Changes to an antibody Fv against a YjgF-like protein

The target was a YjgF-like protein from Geoglossaceae, possibly a single domain of it: MSALAHVTPPGSAPPYKDLFSNATIVPSGAKLAFISSQWACDSEGNLIEGGKGDYKAQAKKTWENIMIILKGLGCGMKDVAFKKNCFVEFSDDIAKVCIEGALEAIGPEEAEYFFKSANSYGGYAHFHKPDVLFMVDIVVALPN

The starting Fv, numbered sequentially along each chain, was: VH: EVQLVESGGGLVQPGGSLRLSCAASGFLLKTFSMSWVRQAPGKGLEWVSVIDLRGDIYYADSVKGRFTISRHNSKNTLYLQMNSLRAEDTAVYYCARGQYDENVWGQGTTVTVSS VL: DIVMTQSPSFLSASVGDRVTITCRASQGVDSLKLAWYQQKPGKAPKLLIYAASNLQSGVPSRFSGSGSGTEFTLTISSLQPEDFATYYCQQVDSSGTVTFGQGTKLEIK

A model of the two together, with the target as the first chain:
């Protein structure tokens, strides 16, 4: 059971299509882990083969990488407090294909938590490598 | 394993109704865009309807007002309610996961509209 | 609605040949929303290419897609016996309306 409280206070602007909450509240005393930006990186530090020009493939690999980190920290999607979704060239359509790529990586058991946390979506001119299209910054509240 | 299984097809008279079902496994159906696509005997693919991951619904003009796409989240099942059926609705009906890039398809269920 | 016209409608080719199928749109289409499908008799369609040029996981690298605006192509660089099928392009317009090309039936000699 997640210790996080995901809230949309009465009178606040409704979250677009229920894809996030307006706020996530972390309980007193919880440790926070700030996870370095994740992207579609392979084990050698390179963009995955076949990822060039491919938002969906990059989002899927990014989230595969994130799920490995969450497991290593002893937590899961229920413990994610905040996600910052970073795109080269943001559009609603690009965000949609990236969300579907992410959900393919996360799987059915964790998928319901994906839409609960506070979120940011934004466009960037470029990232640290020219072919990287998608990154995610994540804050988690560790259990115990 | 990700899988889609359609059911509910059959023989129906013009003006009749049918409800098609598409049971999903291996993913949460409500978190993906889901489509219905049909194919008349010997013909090409024709899009019918989509419900996107945000819950927005779109229909082909040929079925608008007669067909209703919906889903039951606790059953992980997509539906197509087909009313006022016509002979030209005769086809194999596929459900698929996706909107721009349907990457999971069911086996199809056959609907025949005939007197 | 955007009309998608494929050419040729029918094609016969030999194993090892390079095959090109063209899809022309009646208006400009967003490459992100352009896909190619393969369908064998009695089977559901299979996604080959999404976003005009991205190869779907599990699809052989002999398949490729290109194009933008009103003209898109699917290329099979070295035809194999298992590639006989009907091929469809698909687009989704800004209103959410989906149209397929009429299909290209590919026979292997």
């Amino acid at each position: 059971m997640s210790a996080l409280a995901h809230v949309t206070p009465p009178g606040s602007a409704p979250p677009y299509k229920d894809l996030f909450s307006n706020a996530t509240i972390v309980p007193s005393g919880a440790k926070l882990a700030f996870i370095s930006s994740q992207w579609a990186c392979d084990s050698e530090g390179n963009l995955i083969e076949g990822g060039k020009g491919d938002y969906k493939a990059q989002a899927k690999k990014t989230w595969e990488n994130i799920m490995i980190i969450l497991k290593g920290l002893g937590c899961g999607m229920k413990d994610v407090a905040f996600k910052k979704n970073c795109f080269v060239e943001f559009s609603d359509d690009i965000a949609k294909v990236c969300i579907e790529g992410a959900l393919e990586a996360i799987g059915p058991e964790e998928a319901e938590y994906f839409f609960k946390s506070a979120n940011s979506y934004g466009g960037y001119a470029h990232f640290h490598k020219p072919d990287v299209l998608f990154m995610v910054d994540i804050v988690v509240a560790l259990p115990n | 394993e990700v899988q889609l299984v359609e059911s509910g097809g059959g023989l129906v008279q013009p003006g009749g109704s049918l409800r098609l079902s598409c049971a999903a496994s291996g993913f949460l159906l409500k978190t993906f865009s889901m489509s219905w696509v049909r194919q008349a005997p010997g013909k090409g693919l024709e899009w019918v309807s989509v419900i996107d991951l945000r819950g927005d619904i779109y229909y082909a003009d040929s079925v608008k007002g007669r067909f209703t796409i919906s889903r039951h989240n606790s059953k992980n099942t997509l539906y197509l309610q087909m009313n006022s059926l016509r002979a030209e609705d005769t086809a194999v009906y596929y459900c698929a996961r996706g909107q721009y890039d349907e990457n999971v398809w069911g086996q199809g269920t056959t609907v025949t509209v005939s007197s | 609605d955007i009309v998608m016209t494929q050419s040729p409608s029918f094609l016969s080719a030999s194993v090892g040949d390079r095959v090109t199928i063209t899809c022309r749109a009646s208006q400009g289409v967003d490459s992100l929303k352009l896909a190619w499908y393969q369908q064998k008799p009695g089977k559901a369609p299979k996604l080959l290419i999404y976003a005009a040029s991205n190869l779907q996981s599990g699809v052989p690298s002999r398949f490729s897609g290109s194009g933008s605006g009103t003209e898109f192509t699917l290329t099979i660089s070295s035809l194999q016996p298992e590639d006989f099928a009907t091929y469809y392009c698909q687009q989704v317009d800004s209103s959410g309306t989906v149209t397929f090309g009429q299909g290209t039936k590919l026979e292997i000699k």

All structures and binding outcomes here were computed, and none was measured.

The first step, heavy Leu28→Pro/Tyr100→Lys, was predicted to be strongly deleterious. In the baseline, here the starting design, heavy Leu28 in CDR-H1 lay against target Ala111 and Glu112. Heavy Tyr100 in CDR-H3 rested on target Asp93 and Val97 and hydrogen-bonded to Asp93 and Lys96. The variant could not be placed reliably on the target, so neither change could be singled out.

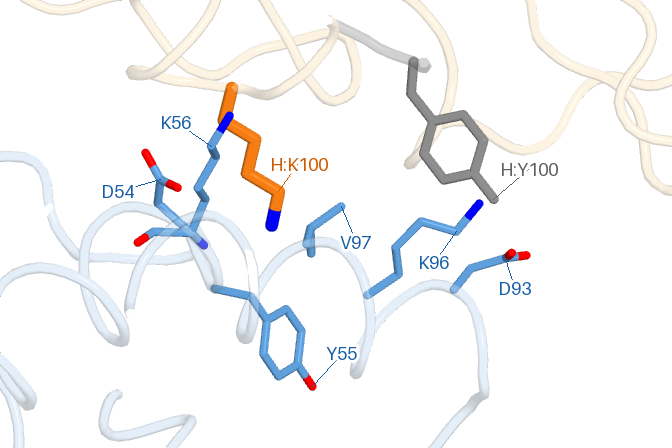
Heavy Tyr100→Lys laid onto the earlier pose near target Asp93, Lys96 and Val97, with the old side chain gray, the new one orange and target residues blue. Each close-up shows one of several predicted models, with close polar atoms joined by dashes; the text goes by what most predictions agree on, which may be fewer bonds.

Heavy Tyr100→Leu/light Tyr50→Arg was also predicted to be highly deleterious. Besides removing the CDR-H3 ring, it replaced a framework tyrosine that had lain against target Asp54 and hydrogen-bonded to it. Arginine might have paired with that aspartate, but no dependable model of the complex emerged.

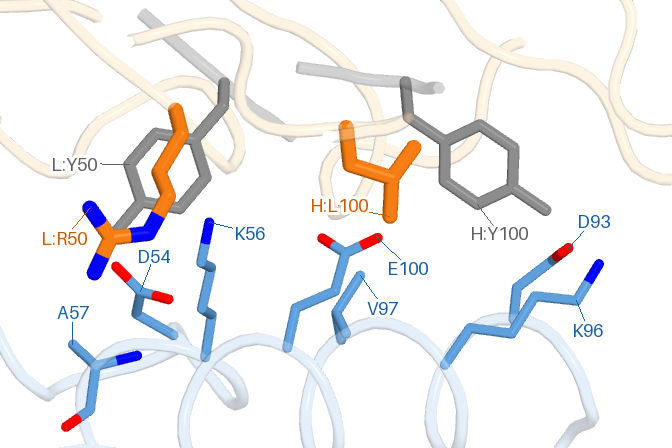
Light Tyr50→Arg/heavy Tyr100→Leu, with target Asp54, Lys56, Asp93 and Val97.

For heavy Asn103→Asp, in CDR-H3, the prediction was deleterious. The asparagine had hydrogen-bonded to target Glu104. The aspartate gained a salt bridge to target Lys56 but put a negative charge beside Glu104, and heavy Arg97 stopped packing against that glutamate. Repulsion probably outweighed the new ion pair.

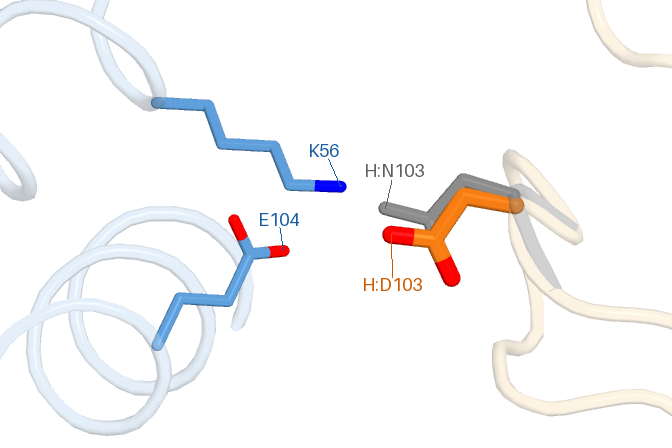
Heavy Asn103→Asp, with target Lys56 and Glu104.

Heavy Arg97→His, in the same loop, was predicted to be severely deleterious. The arginine had formed a salt bridge with target Glu104, whereas the shorter, mostly uncharged histidine only grazed target Glu100. CDR-H1 also lost contacts with target Glu100, Leu103 and Ala111, suggesting that the long cation helped seat the neighbouring loop too.

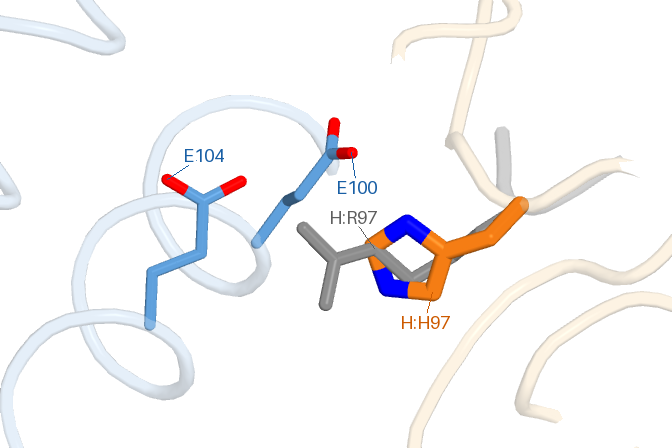
Heavy Arg97→His, with target Glu100 and Glu104.

Heavy Leu28→Thr was predicted to be strongly deleterious on its own. A small polar residue replaced the leucine that had touched target Ala111 and Glu112, and the binding mode became uncertain. Lost hydrophobic contact was a possible cause, though there was no trustworthy structure to confirm it.

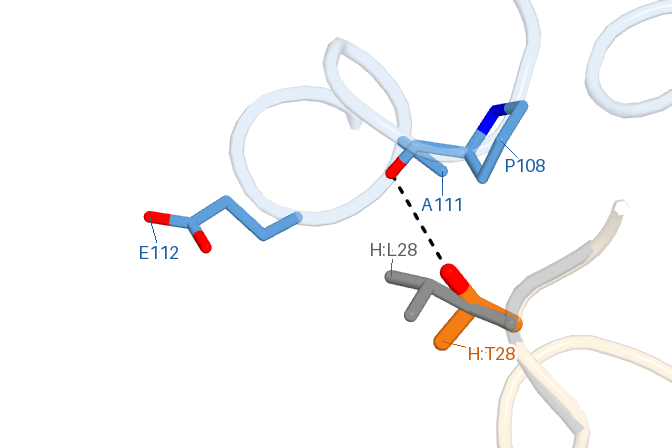
Heavy Leu28→Thr, with target Pro108, Ala111 and Glu112.

Heavy Arg54→Pro, in CDR-H2, was predicted to be beneficial and became the baseline. The arginine had lain against target loop residues Tyr16, Lys17 and Leu19, with its charge close to target Lys96. Proline kept the loop contacts and packed against Lys96 as well, although heavy Leu53 lost touch with target Glu100. Taking a cation away from the lysines was the likely gain.

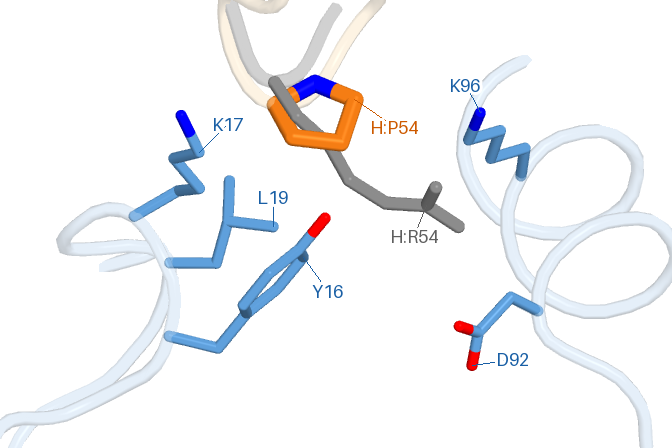
Heavy Arg54→Pro, with target Tyr16, Lys17, Leu19 and Lys96.

The next step, heavy Leu28→Thr/Asp101→Glu, came out as deleterious in the prediction. This time the threonine could be modelled, and it traded the leucine's packing for a hydrogen bond to the backbone of target Pro108. In CDR-H3 the glutamate, like the aspartate, paired with target Lys56 while sitting near the like-charged Glu100. The earlier result made threonine the likelier culprit.

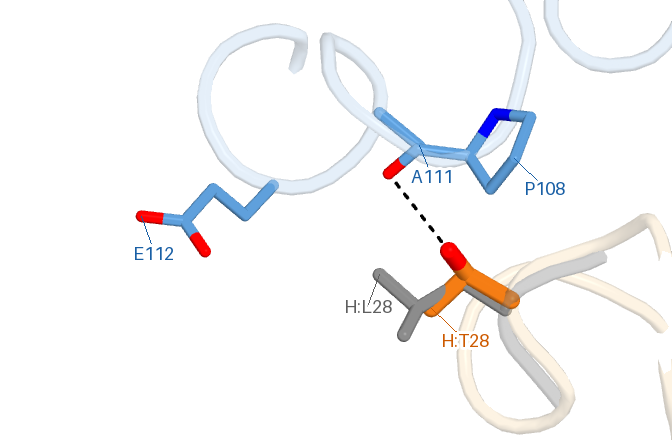
Heavy Leu28→Thr, with target Pro108, Ala111 and Glu112.

Heavy Tyr100→Phe was predicted to be neutral, and tyrosine stayed. Phenylalanine gave up the hydrogen bond to target Asp93 but still covered Asp93 and Val97. The ring therefore seemed to matter more than its hydroxyl.

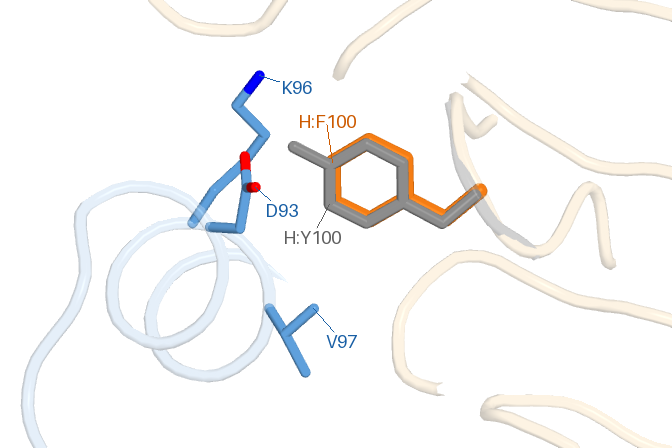
Heavy Tyr100→Phe, with target Asp93, Lys96 and Val97.

A beneficial effect was predicted for heavy Pro54→Tyr/light Val92→Thr, and both changes were carried forward. The tyrosine retained the proline's contacts with target Lys17, Leu19 and Lys96 and reached on to target Asp92, packing against it and forming a hydrogen bond. Light position 92, in CDR-L3, had no lasting contact with the target before or after. The larger uncharged side chain was the more plausible source of the gain, but it was not tested alone.

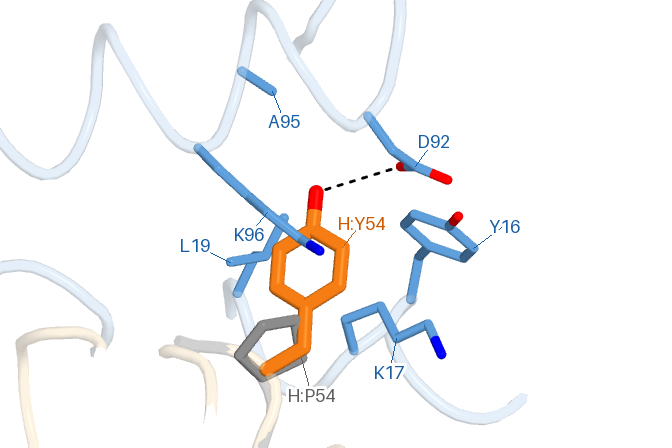
Heavy Pro54→Tyr, with target Lys17, Leu19, Asp92 and Lys96.

Heavy Leu28→Gln/Ser33→Thr/Leu53→Tyr was predicted to be strongly deleterious. The glutamine moved from the leucine's site to target Pro108, and the threonine lost the hydrogen bonds that serine had made from CDR-H1 to target Glu100. In CDR-H2, the tyrosine kept the leucine's contacts with target Lys96 and Ile99 but exchanged Glu100 for Leu19 and Phe115. Heavy Gln99 and light Leu32 gained contacts, while the salt bridge from heavy Asp52 to target Lys96 broke. The bulkier ring may have displaced CDR-H2, though any of the changes could have contributed.

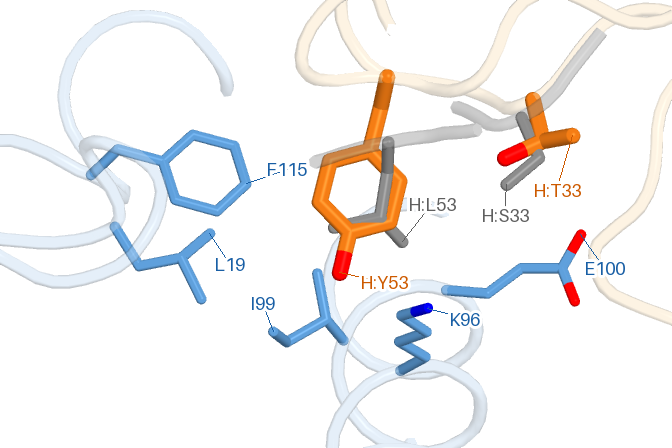
Heavy Leu53→Tyr/Ser33→Thr, with target Leu19, Lys96, Ile99, Glu100 and Phe115.

Heavy Leu53→Pro alone was predicted to be highly deleterious. Leucine had fitted against the target helix at Lys96, Ile99 and Glu100, whereas proline made no stable contact. Heavy Ser33 also lost its hydrogen bonds to Glu100, and light Leu32 newly touched target Val97. Proline probably lacked the reach to cover this patch and may have distorted the loop.

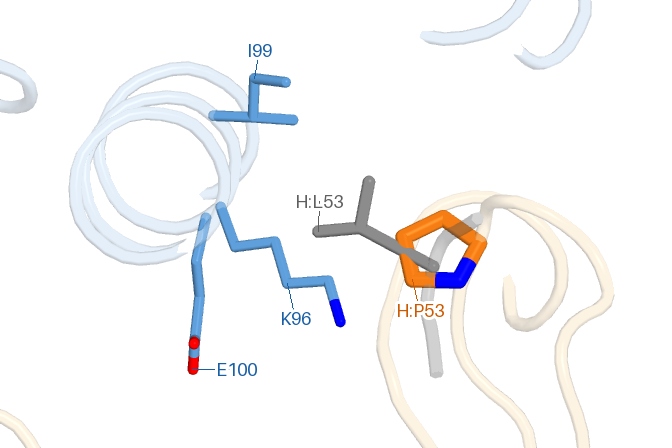
Heavy Leu53→Pro, with target Lys96, Ile99 and Glu100.

The prediction for heavy Gly26→Tyr was neutral, and the change was not kept. Both residues merely brushed target Pro108 from CDR-H1, so the added ring apparently found little to bury.

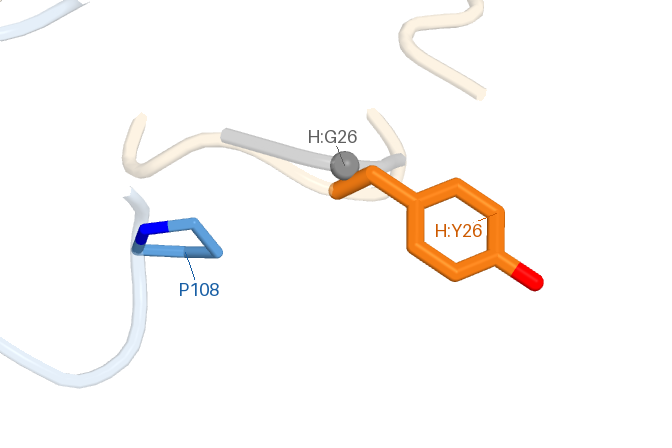
Heavy Gly26→Tyr, with target Pro108.

Light Lys33→Arg/Tyr50→Asp was predicted to be severely deleterious. In CDR-L1, arginine preserved the lysine's salt bridge to target Asp93 but not its packing. The aspartate paired with target Lys56, yet replaced the tyrosine's hydrogen bond and packing at target Asp54 with a like charge. Heavy Leu28 also slipped off target Glu112. As at heavy position 103, reaching Lys56 did not seem to pay for crowding a target carboxylate, though the arginine may have shared the blame.

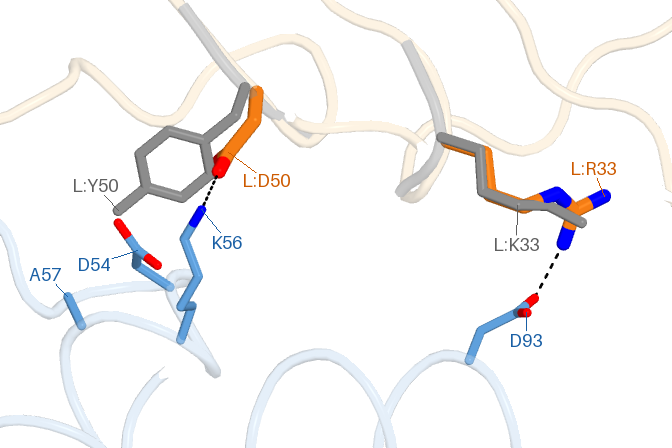
Light Tyr50→Asp/Lys33→Arg, with target Asp54, Lys56 and Asp93.

Heavy Gly98→His/Asn103→Lys, both in CDR-H3, was likewise predicted to be strongly deleterious. The glycine had only skimmed target Glu100, and the asparagine had hydrogen-bonded to target Glu104. Histidine may have crowded the loop, or lysine may have been repelled by target Lys56, but the modelled complex was too uncertain to tell.

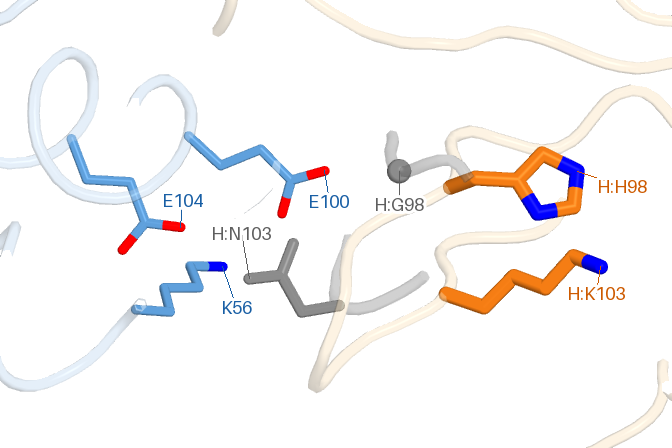
Heavy Asn103→Lys/Gly98→His, with target Lys56, Glu100 and Glu104.

Heavy Leu28→Ile/Tyr58→His/Asp101→Ser was predicted to be beneficial and gave a new baseline. Isoleucine kept position 28 hydrophobic while shifting its contact from target Ala111 and Glu112 to Pro108. Position 58, in CDR-H2, held no steady contact with either residue. Serine gave up the salt bridge to target Lys56 but also removed the negative charge beside target Glu100. Heavy Ser33 lost its hydrogen bonds to Glu100, while heavy Gln99 gained a backbone hydrogen bond there and packed against target Lys96. Relief of repulsion was a reasonable explanation, but no change was isolated.

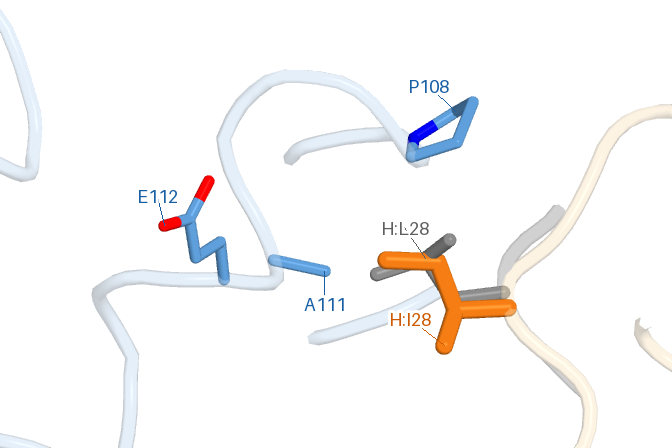
Heavy Leu28→Ile, with target Pro108, Ala111 and Glu112.

Light Asp30→Ser, in CDR-L1, was predicted to be neutral, so the aspartate remained. Serine removed a like charge near target Asp93 and made no contact of its own. That repulsion was presumably weak, perhaps offset by light Lys33 pairing with the same aspartate.

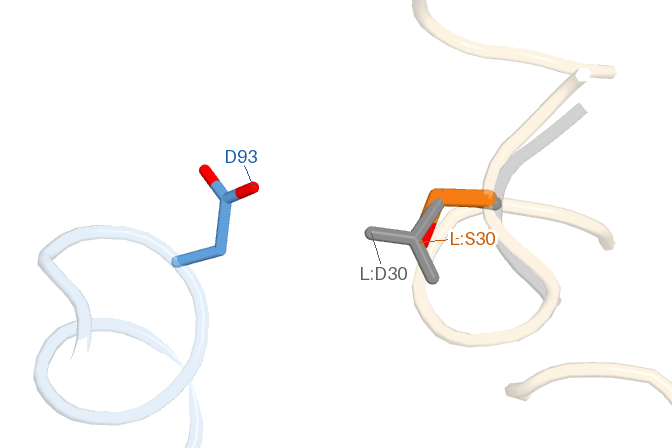
Light Asp30→Ser, with target Asp93.

Restoring starting residues with heavy Ile28→Leu/Tyr54→Arg was predicted to be strongly deleterious. It removed the isoleucine from target Pro108 and the tyrosine from target Tyr16, Lys17, Leu19, Asp92 and Lys96, and no reliable binding mode was found. A cation returning near Lys96 may have hurt, but the starting design had accommodated both residues, so the intervening changes probably mattered too.

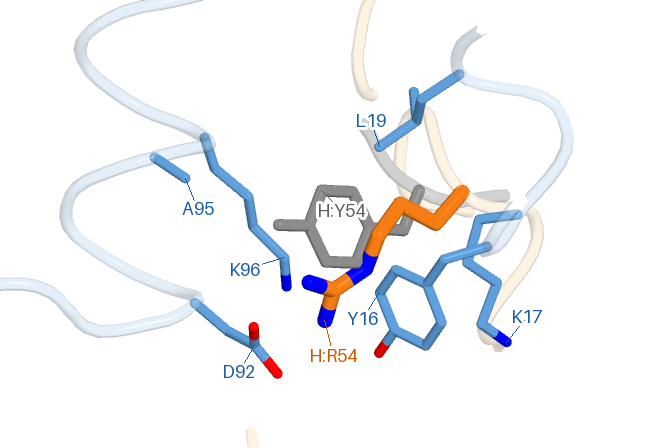
Heavy Tyr54→Arg, with target Tyr16, Lys17, Leu19, Asp92 and Lys96.

The best design overall carried heavy Leu28→Ile/Arg54→Tyr/Tyr58→His/Asp101→Ser and light Val92→Thr. It was predicted to bind far better than the start, and its interface was modelled with confidence.

Its sequence was: VH: EVQLVESGGGLVQPGGSLRLSCAASGFILKTFSMSWVRQAPGKGLEWVSVIDLYGDIHYADSVKGRFTISRHNSKNTLYLQMNSLRAEDTAVYYCARGQYSENVWGQGTTVTVSS VL: DIVMTQSPSFLSASVGDRVTITCRASQGVDSLKLAWYQQKPGKAPKLLIYAASNLQSGVPSRFSGSGSGTEFTLTISSLQPEDFATYYCQQTDSSGTVTFGQGTKLEIK

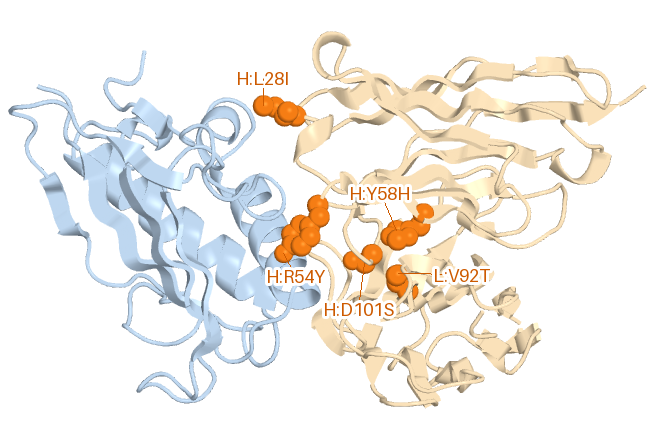
The whole final complex, with the target pale blue, the binder pale orange and the side chains that differ from the start as orange spheres.

The predictions favored a binder that covered the target's helical face from Asp92 to Glu104 and matched its alternating charges. Heavy Arg97 and a neutral heavy Asn103 suited target Glu104. Heavy Leu53 supplied aliphatic contact at target Ile99, and heavy position 100 did well with either aromatic ring tried over target Asp93 and Val97. Heavy position 54 favored an uncharged residue between target Lys17 and Lys96, with tyrosine in the best design, and heavy position 28 favored leucine or isoleucine.

The best model also retained heavy Asp52 and Asp56 against target Lys96 and Lys17, and heavy Thr31 and Phe32 against target Leu103, none of which was varied. Light Lys33 and Tyr50 held target Asp93 and Asp54, and were changed only alongside other residues. Heavy position 26 and light position 30 appeared to tolerate change.

The predictions disfavored a cation at heavy position 54, histidine in place of heavy Arg97, proline at heavy position 53 and threonine at heavy position 28. They also argued against pursuing target Lys56 with an acidic residue that would sit beside target Asp54 or Glu104, and perhaps Glu100.